A binder for this site on the large ribosomal subunit protein eL30, from Nitrososphaerota, has a mixed surface to satisfy. Aromatic, aliphatic and methionine side chains offer nonpolar area to cover, but they lie among arginines and polar groups that are costly to bury without a partner. The starting design is a 64-residue minibinder that approaches with two helices and the loop between them.

Target sequence: MNIRKELEVISRTGKVTLGFRQSYLSLLNGKSKLVLLAKNCPSNIEKRIYMASKMVGVPIIKTELSSNEIGYILGKPFRVSTLTVLDPGSSNILEEVAPEVE

Starting binder: NKPKEFLTLGEYLEIQKAAFPLAEAEFEAQVAALGPEKAPPPGSVEDDEFFVAILEKYIELGEQ

Predicted complex (target, then binder):
């Protein structure tokens, strides 16, 4: 279960939206499959995203990755604390949060 | 209006959904006033903190 590897796969084969504004909107519109947070995500942002995700029933992973590392993995010249998976592509990221079958 | 402690999760969600477009409009106006060289990159932590501060204002107004 290597979140860094799965993010690399998503960046090449899937679809994500970056940042709180687009992630929050995706949750409210029912388009988010999963939200990922940096380990150093600011607490006010984290609180707001957890509240919305809980209300709509979308899982969250708080990763071991810093916002710098997430930006680097996604090829961005800025820090990213929040992202939403819209299409996991060839990644197994959704399997990391799926409930166990019986 | 109900006291805040009696709002359901659904009512809290509706307040947040109503606040989002108001916050977005104010955010876009403030970003435009900054100009492209001063605006934080979309999706960055800096962009998030800027937007969340505006969003929380409108959520608090809707909870009143």
């Amino acid at each position: 279960m290597n979140i860094r590897k799965e993010l690399e796969v998503i960046s090449r084969t899937g679809k994500v939206t970056l940042g709180f504004r687009q992630s929050y909107l995706s949750l409210l519109n029912g388009k988010s499959k999963l939200v990922l947070l940096a380990k150093n995500c600011p607490s006010n942002i984290e609180k707001r995203i957890y509240m919305a995700s809980k209300m709509v029933g979308v899982p969250i992973i708080k990763t071991e990755l810093s916002s710098n590392e997430i930006g680097y993995i996604l090829g961005k010249p800025f820090r990213v604390s929040t992202l939403t998976v819209l299409d996991p592509g060839s990644s197994n990221i959704l399997e990391e949060v799926a409930p166990e079958v019986e | 209006n109900k006291p805040k402690e009696f709002l359901t999760l659904g009512e809290y969600l509706e307040i947040q959904k109503a606040a989002f477009p108001l916050a977005e409009a104010e955010f876009e106006a403030q970003v435009a006033a900054l100009g492209p060289e001063k605006a934080p990159p979309p999706g960055s932590v800096e962009d998030d903190e800027f937007f969340v501060a505006i969003l929380e204002k409108y959520i608090e107004l809707g909870e009143q």

All structures and binding outcomes here come from computation, not from experiment. Substitutions always refer to the binder, and each variant is built on the running best and compared with it.

Y12K with F20Y, both in helix 1, is computed to be favorable. K12 lies against target M55, which the tyrosine only grazed. Y20 keeps the phenylalanine's contacts with target Y24, L25 and L28 and adds a hydrogen bond to the R21 backbone, while the salt bridge to target R21 passes from binder E24 to D47. Either substitution could account for the gain, and both are carried forward.

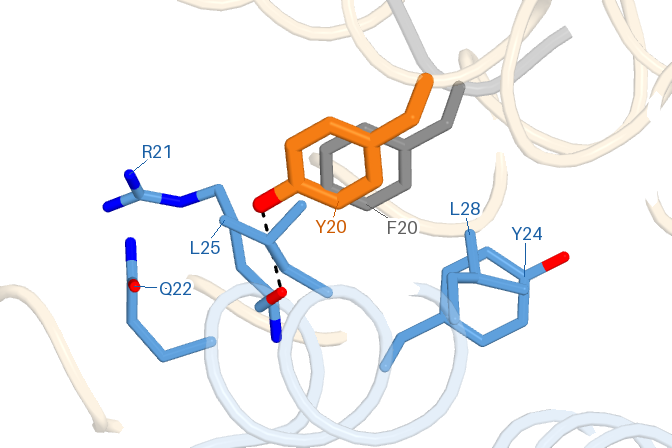
F20Y beside target R21, Y24, L25 and L28, with the old side chain gray, the new one orange and target residues blue. Each close-up shows one of several predicted models, with close polar atoms joined by dashes; the text goes by what most predictions agree on, which may be fewer bonds.

In helix 2, V45I with V52H is also computed to be favorable. Binder I45 retains the backbone hydrogen bond to target R79 but gives up contact with P42 and V80. H52 covers target F20 and I45 as the valine did, and hydrogen-bonds to both the side chain and backbone of N44. An imidazole plausibly suits this border between nonpolar and polar surface. The pair joins the running best.

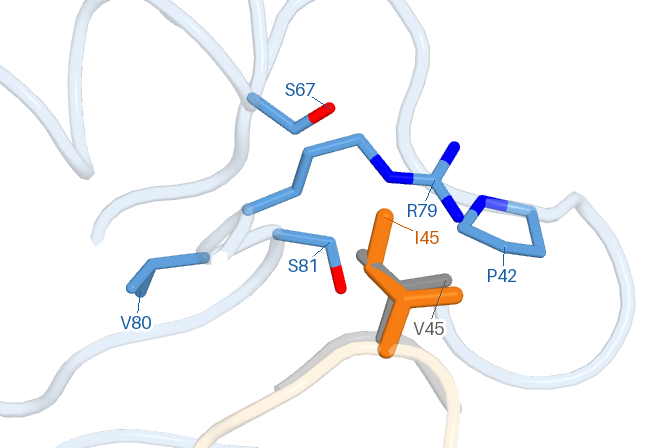
V45I with target P42, R79, V80 and S81.

Q16N on its own is computed to be favorable and is kept. The amide still hydrogen-bonds to target Y24, and now also touches L28 and M55. The shorter side chain seems to fit more snugly here, although binder I45 loses its backbone bond to target R79.

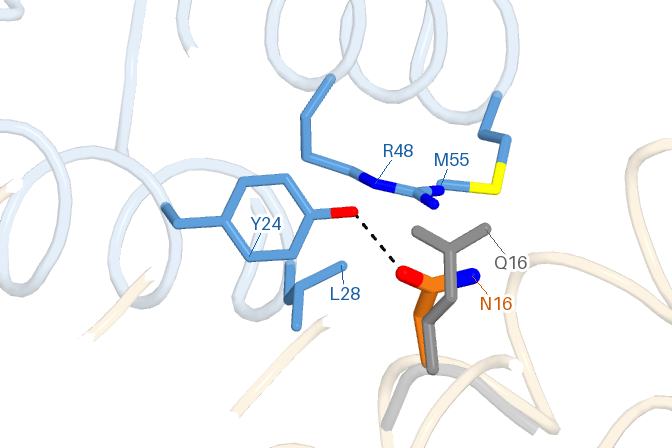
Q16N among target Y24, L28 and M55.

Combining N16V with Y20D is computed to be strongly unfavorable. Valine keeps the nonpolar contacts of position 16 but cannot hydrogen-bond to target Y24. D20 reaches only target L28, losing Y24, L25 and the R21 backbone. Replacing a ring with a short carboxylate beside leucines is probably costly, though the two effects are not separated.

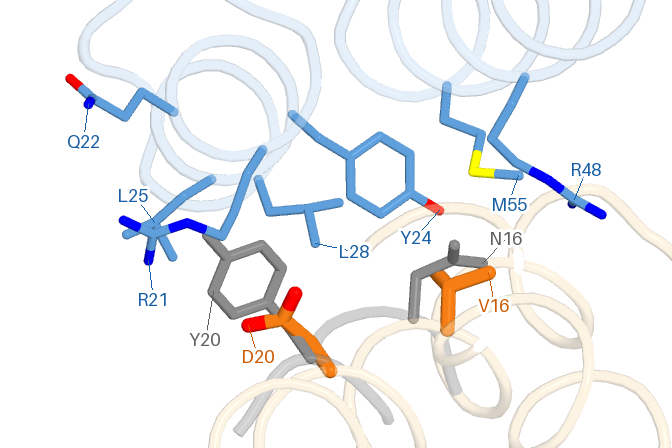
N16V and Y20D near target R21, Y24, L25 and L28.

K12M makes no appreciable computed difference, so lysine stays. Methionine adds target M51 to the existing M55 contact, but more nonpolar contact at this spot brings no evident benefit.

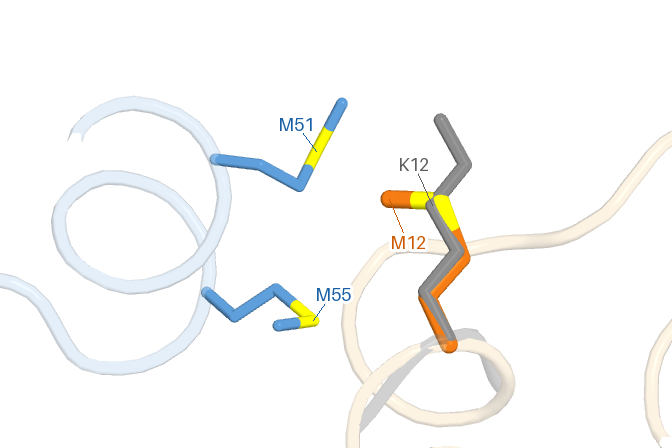
K12M next to target M51 and M55.

For L13D with E56Y, the computed effect is strongly unfavorable. Binder L13 rests on target M55 and V56, whereas aspartate hardly reaches M55. At the other position, tyrosine trades a salt bridge to target R48 for a glancing contact. A nonpolar match and a charge pair vanish together, and either loss could matter.

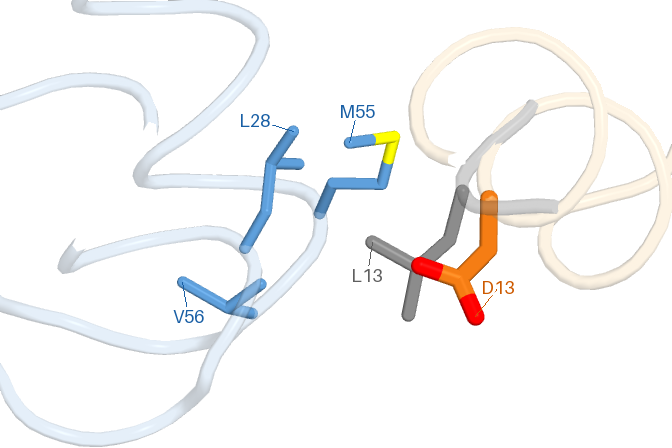
L13D with target L28, M55 and V56.

Y20D paired with E46Q is computed to be strongly unfavorable. D20 touches target Y24 and L28 but loses L25 and the bond to the R21 backbone. Neutral Q46 forfeits the salt bridge to target R79 and finds no lasting partner. Both variants containing Y20D fare badly, which casts suspicion on it without isolating it.

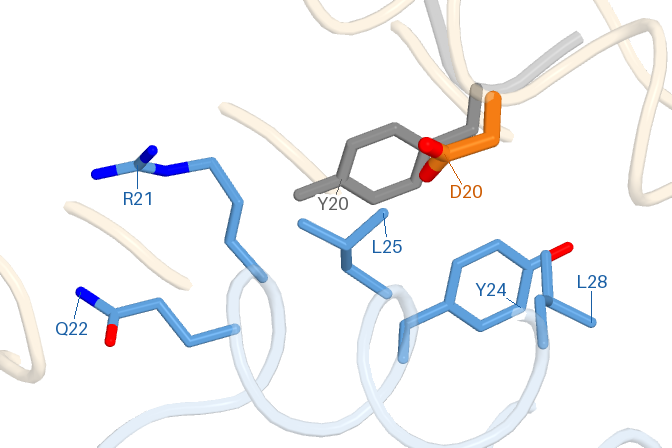
Y20D facing target R21, Y24, L25 and L28.

With F51M, predicted binding is essentially unchanged, and the phenylalanine is retained. Methionine meets the same target residues, F20 and R21, so nonpolar bulk appears sufficient here without a ring.

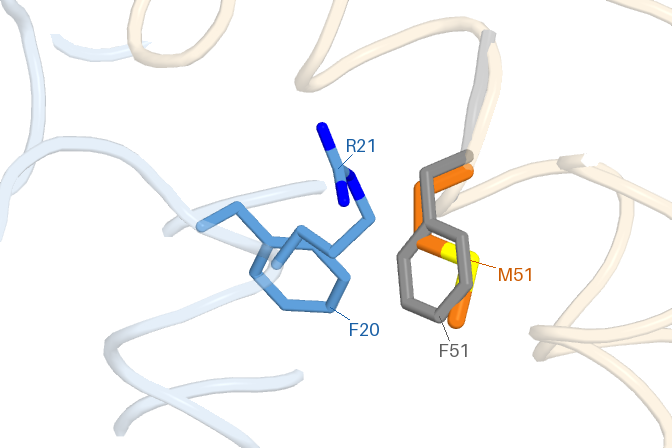
F51M against target F20 and R21.

The single substitution F27E is computed to be unfavorable. Glutamate stays in contact with target R21 and even forms a salt bridge with it. That arginine already pairs with binder D47, so a second carboxylate may be worth less than an aromatic ring lying along its side chain.

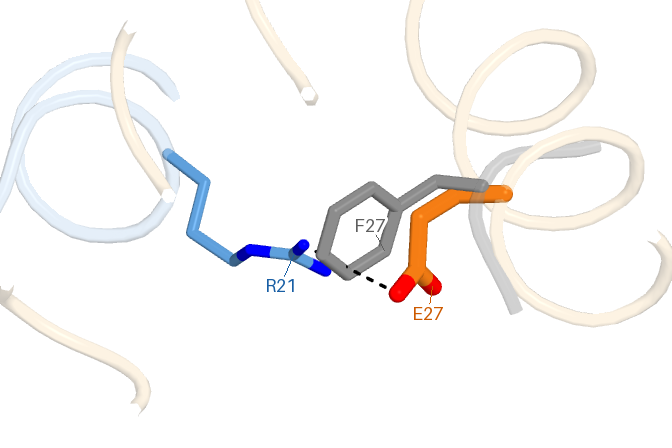
F27E beside target R21.

Reverting with I45V is computed to be neutral, and isoleucine remains. Valine touches target R79 and S81 just as isoleucine does, and restores the backbone bond to R79 to no clear advantage. This suggests that V52H supplied the earlier gain from V45I with V52H.

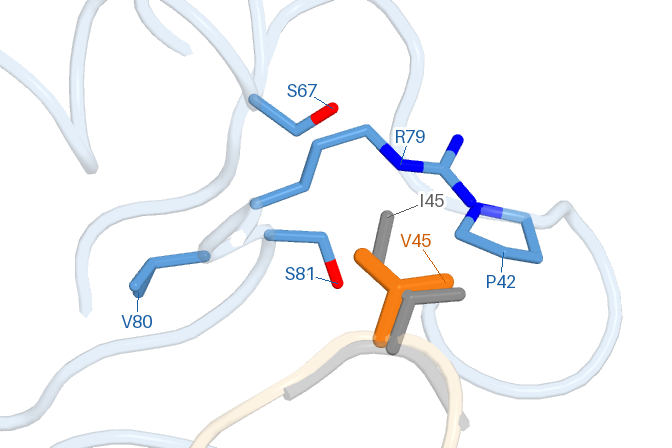
I45V near target R79, V80 and S81.

G43I together with H52N is computed to be strongly unfavorable. No reliable bound arrangement emerges, so new contacts cannot be described. In the running best, loop residue G43 skims target L18, G19 and F78 through V80, where a branched side chain may not fit. Asparagine might also cover target F20 and I45 less well than H52.

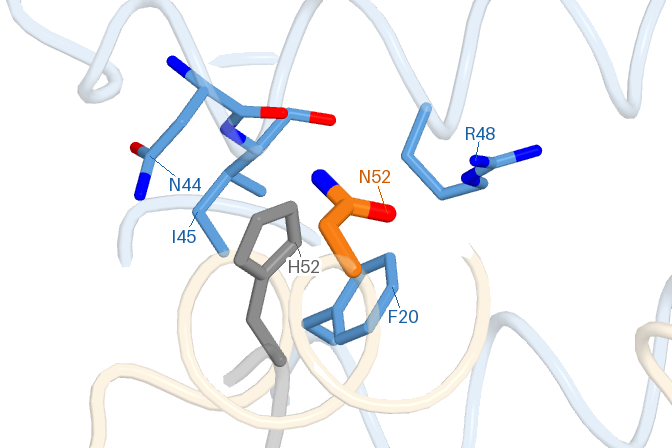
H52N, overlaid on the earlier design's pose, with target F20, N44 and I45.

The variant carrying D47W and F51Y is computed to be strongly unfavorable. Tryptophan touches target R21 but cannot replace the aspartate's salt bridge, while Y51 keeps the phenylalanine's partners. Binder E24 takes over the charge pairing, yet helix 1 loses contacts with target L28, V56 and the R21 backbone. The added bulk may shift the binder's seating.

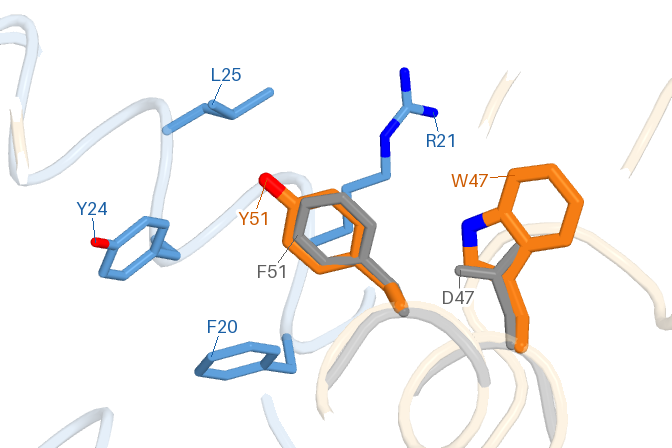
D47W and F51Y around target F20 and R21.

L13F with N16A is computed to be unfavorable. F13 extends beyond target M55 and V56 to L28 and A52, but A16 touches only Y24 and has no group to hydrogen-bond with it. Whatever the larger ring contributes, it apparently does not offset the losses.

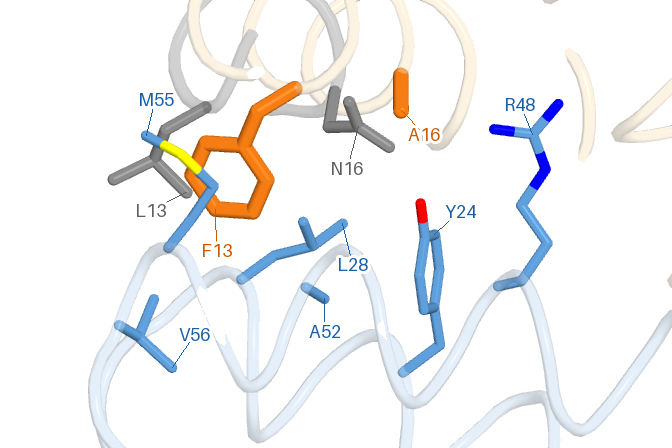
L13F and N16A with target Y24, L28, A52, M55 and V56.

When N16H accompanies I45P, the result is computed to be strongly unfavorable. Histidine preserves the hydrogen bond to target Y24 while exchanging L28 for R48. P45 touches target R79 but no longer S81, and binder D48 loses its hydrogen bond to that serine. Keeping the Y24 bond is thus no guarantee of a good outcome.

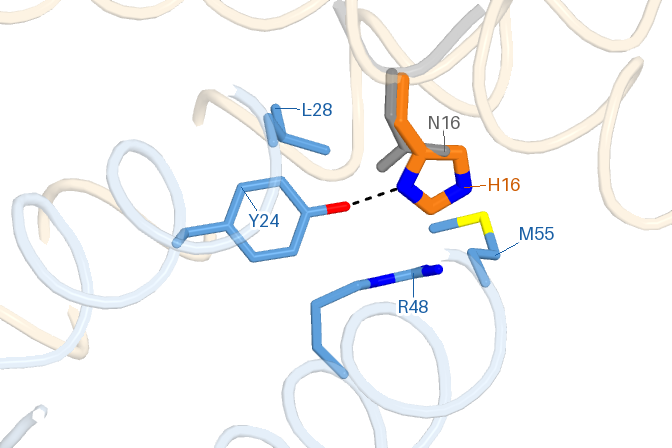
N16H near target Y24, L28, R48 and M55.

I45Y plus H52V is computed to be unfavorable. Y45 reaches target P42 in place of S81 and makes the backbone bond to R79. V52 still covers target F20 and I45 but abandons N44. The decline fits a role for the histidine's polar contact, though the tyrosine may share the blame.

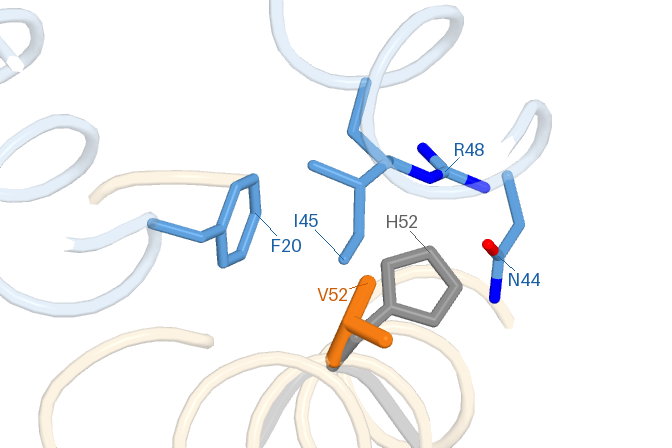
H52V beside target F20, N44 and I45.

Introducing S44D and D47P is computed to be strongly unfavorable, and the binder's placement becomes too uncertain to interpret. In the running best, loop residue S44 rests against target F78 and D47 pairs with target R21. A charge beside that ring could be harmful, as could a proline that removes the salt bridge and may distort helix 2.

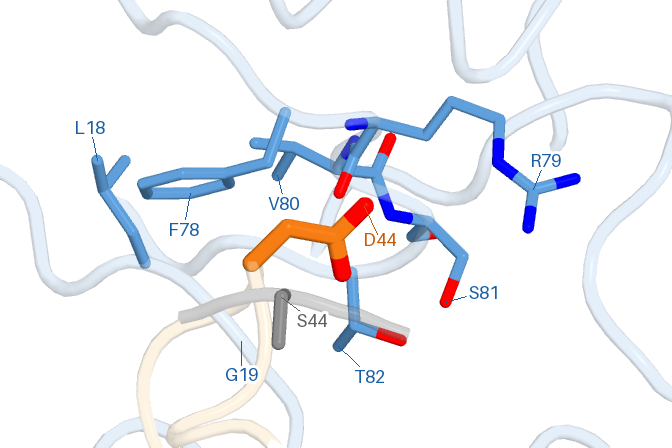
S44D, superposed on the earlier design's pose, near target F78, R79 and V80.

L9V leaves the computed outcome about level and is not adopted. Valine still touches target M55. Binder K12 and L13 lose their contacts with M55, and L13 also leaves V56, so this end of the interface seems to tolerate some loosening.

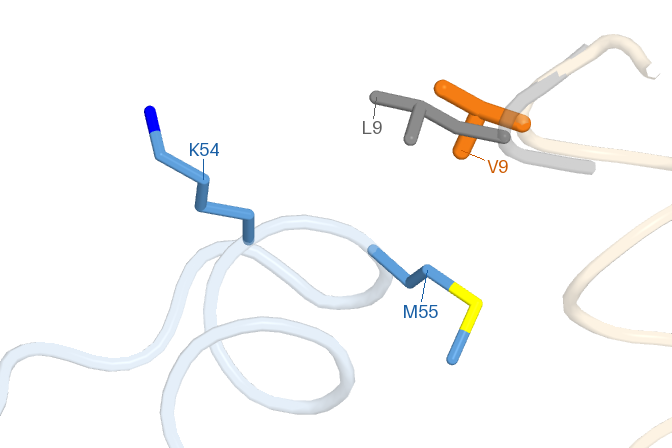
L9V next to target K54 and M55.

The pairing of L13M with E49K is computed to be strongly unfavorable. M13 keeps the leucine's partners, target M55 and V56. K49 loses the glutamate's hydrogen bond to target N44 and only brushes P42 and I45, while binder N16 and K17 come off target L28. Charge reversal near an arginine-rich surface is the likelier cause, though it is not tested alone.

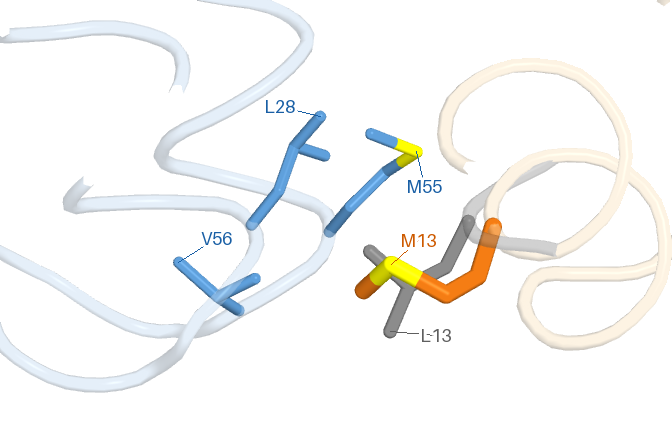
L13M with target L28, M55 and V56.

Together, I45P and E49A are computed to be unfavorable. Proline again gives up target S81, and the bond from binder D48 to S81 again disappears. Alanine lets go of target P42 and N44. The start of helix 2 seems to need these contacts, but their separate values are unknown.

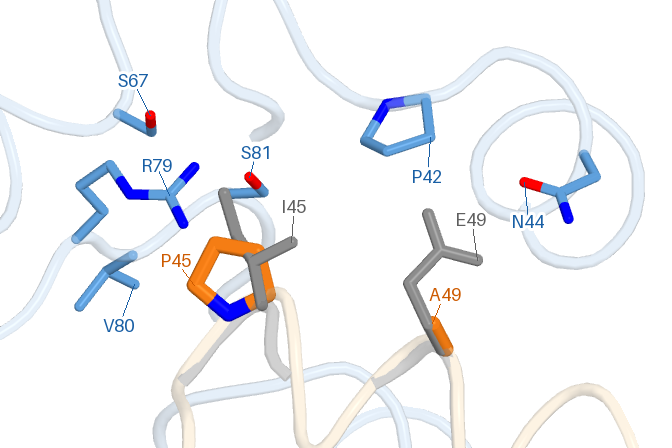
I45P and E49A near target P42, N44, R79 and S81.

The overall best carries Y12K, Q16N, F20Y, V45I and V52H. It is predicted to bind far better than the starting design, and its modelled interface is confident.

Final binder: NKPKEFLTLGEKLEINKAAYPLAEAEFEAQVAALGPEKAPPPGSIEDDEFFHAILEKYIELGEQ

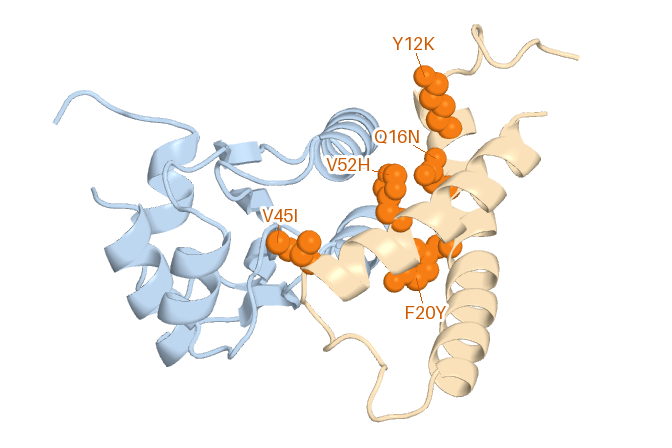
The final complex, with the target pale blue, the binder pale orange and side chains that differ from the start as orange spheres.

The predictions favor nonpolar coverage with well-placed hydrogen bonds at its edges. On helix 1, that means tyrosine at 20 across target Y24, L25 and L28, a short amide at 16 bonded to Y24, leucine at 13 near M55 and V56, and phenylalanine at 27 along R21. On helix 2, target F20 is covered by binder D48, F51, H52 and L55, with the histidine also bonding to target N44. Acidic residues at binder 46, 47 and 56 meet target R79, R21 and R48, and binder E49 bonds to target N44.

There is computed latitude at binder 9 (leucine or valine), 12 (lysine or methionine), 45 (isoleucine or valine) and 51 (phenylalanine or methionine). The predictions argue against carboxylates at 13, 20 and 27, removing the acids of helix 2, proline early in that helix, and bulk or charge at loop positions 43 and 44. Apart from F27E, these cautions rest on paired substitutions, so the individual costs remain inferences.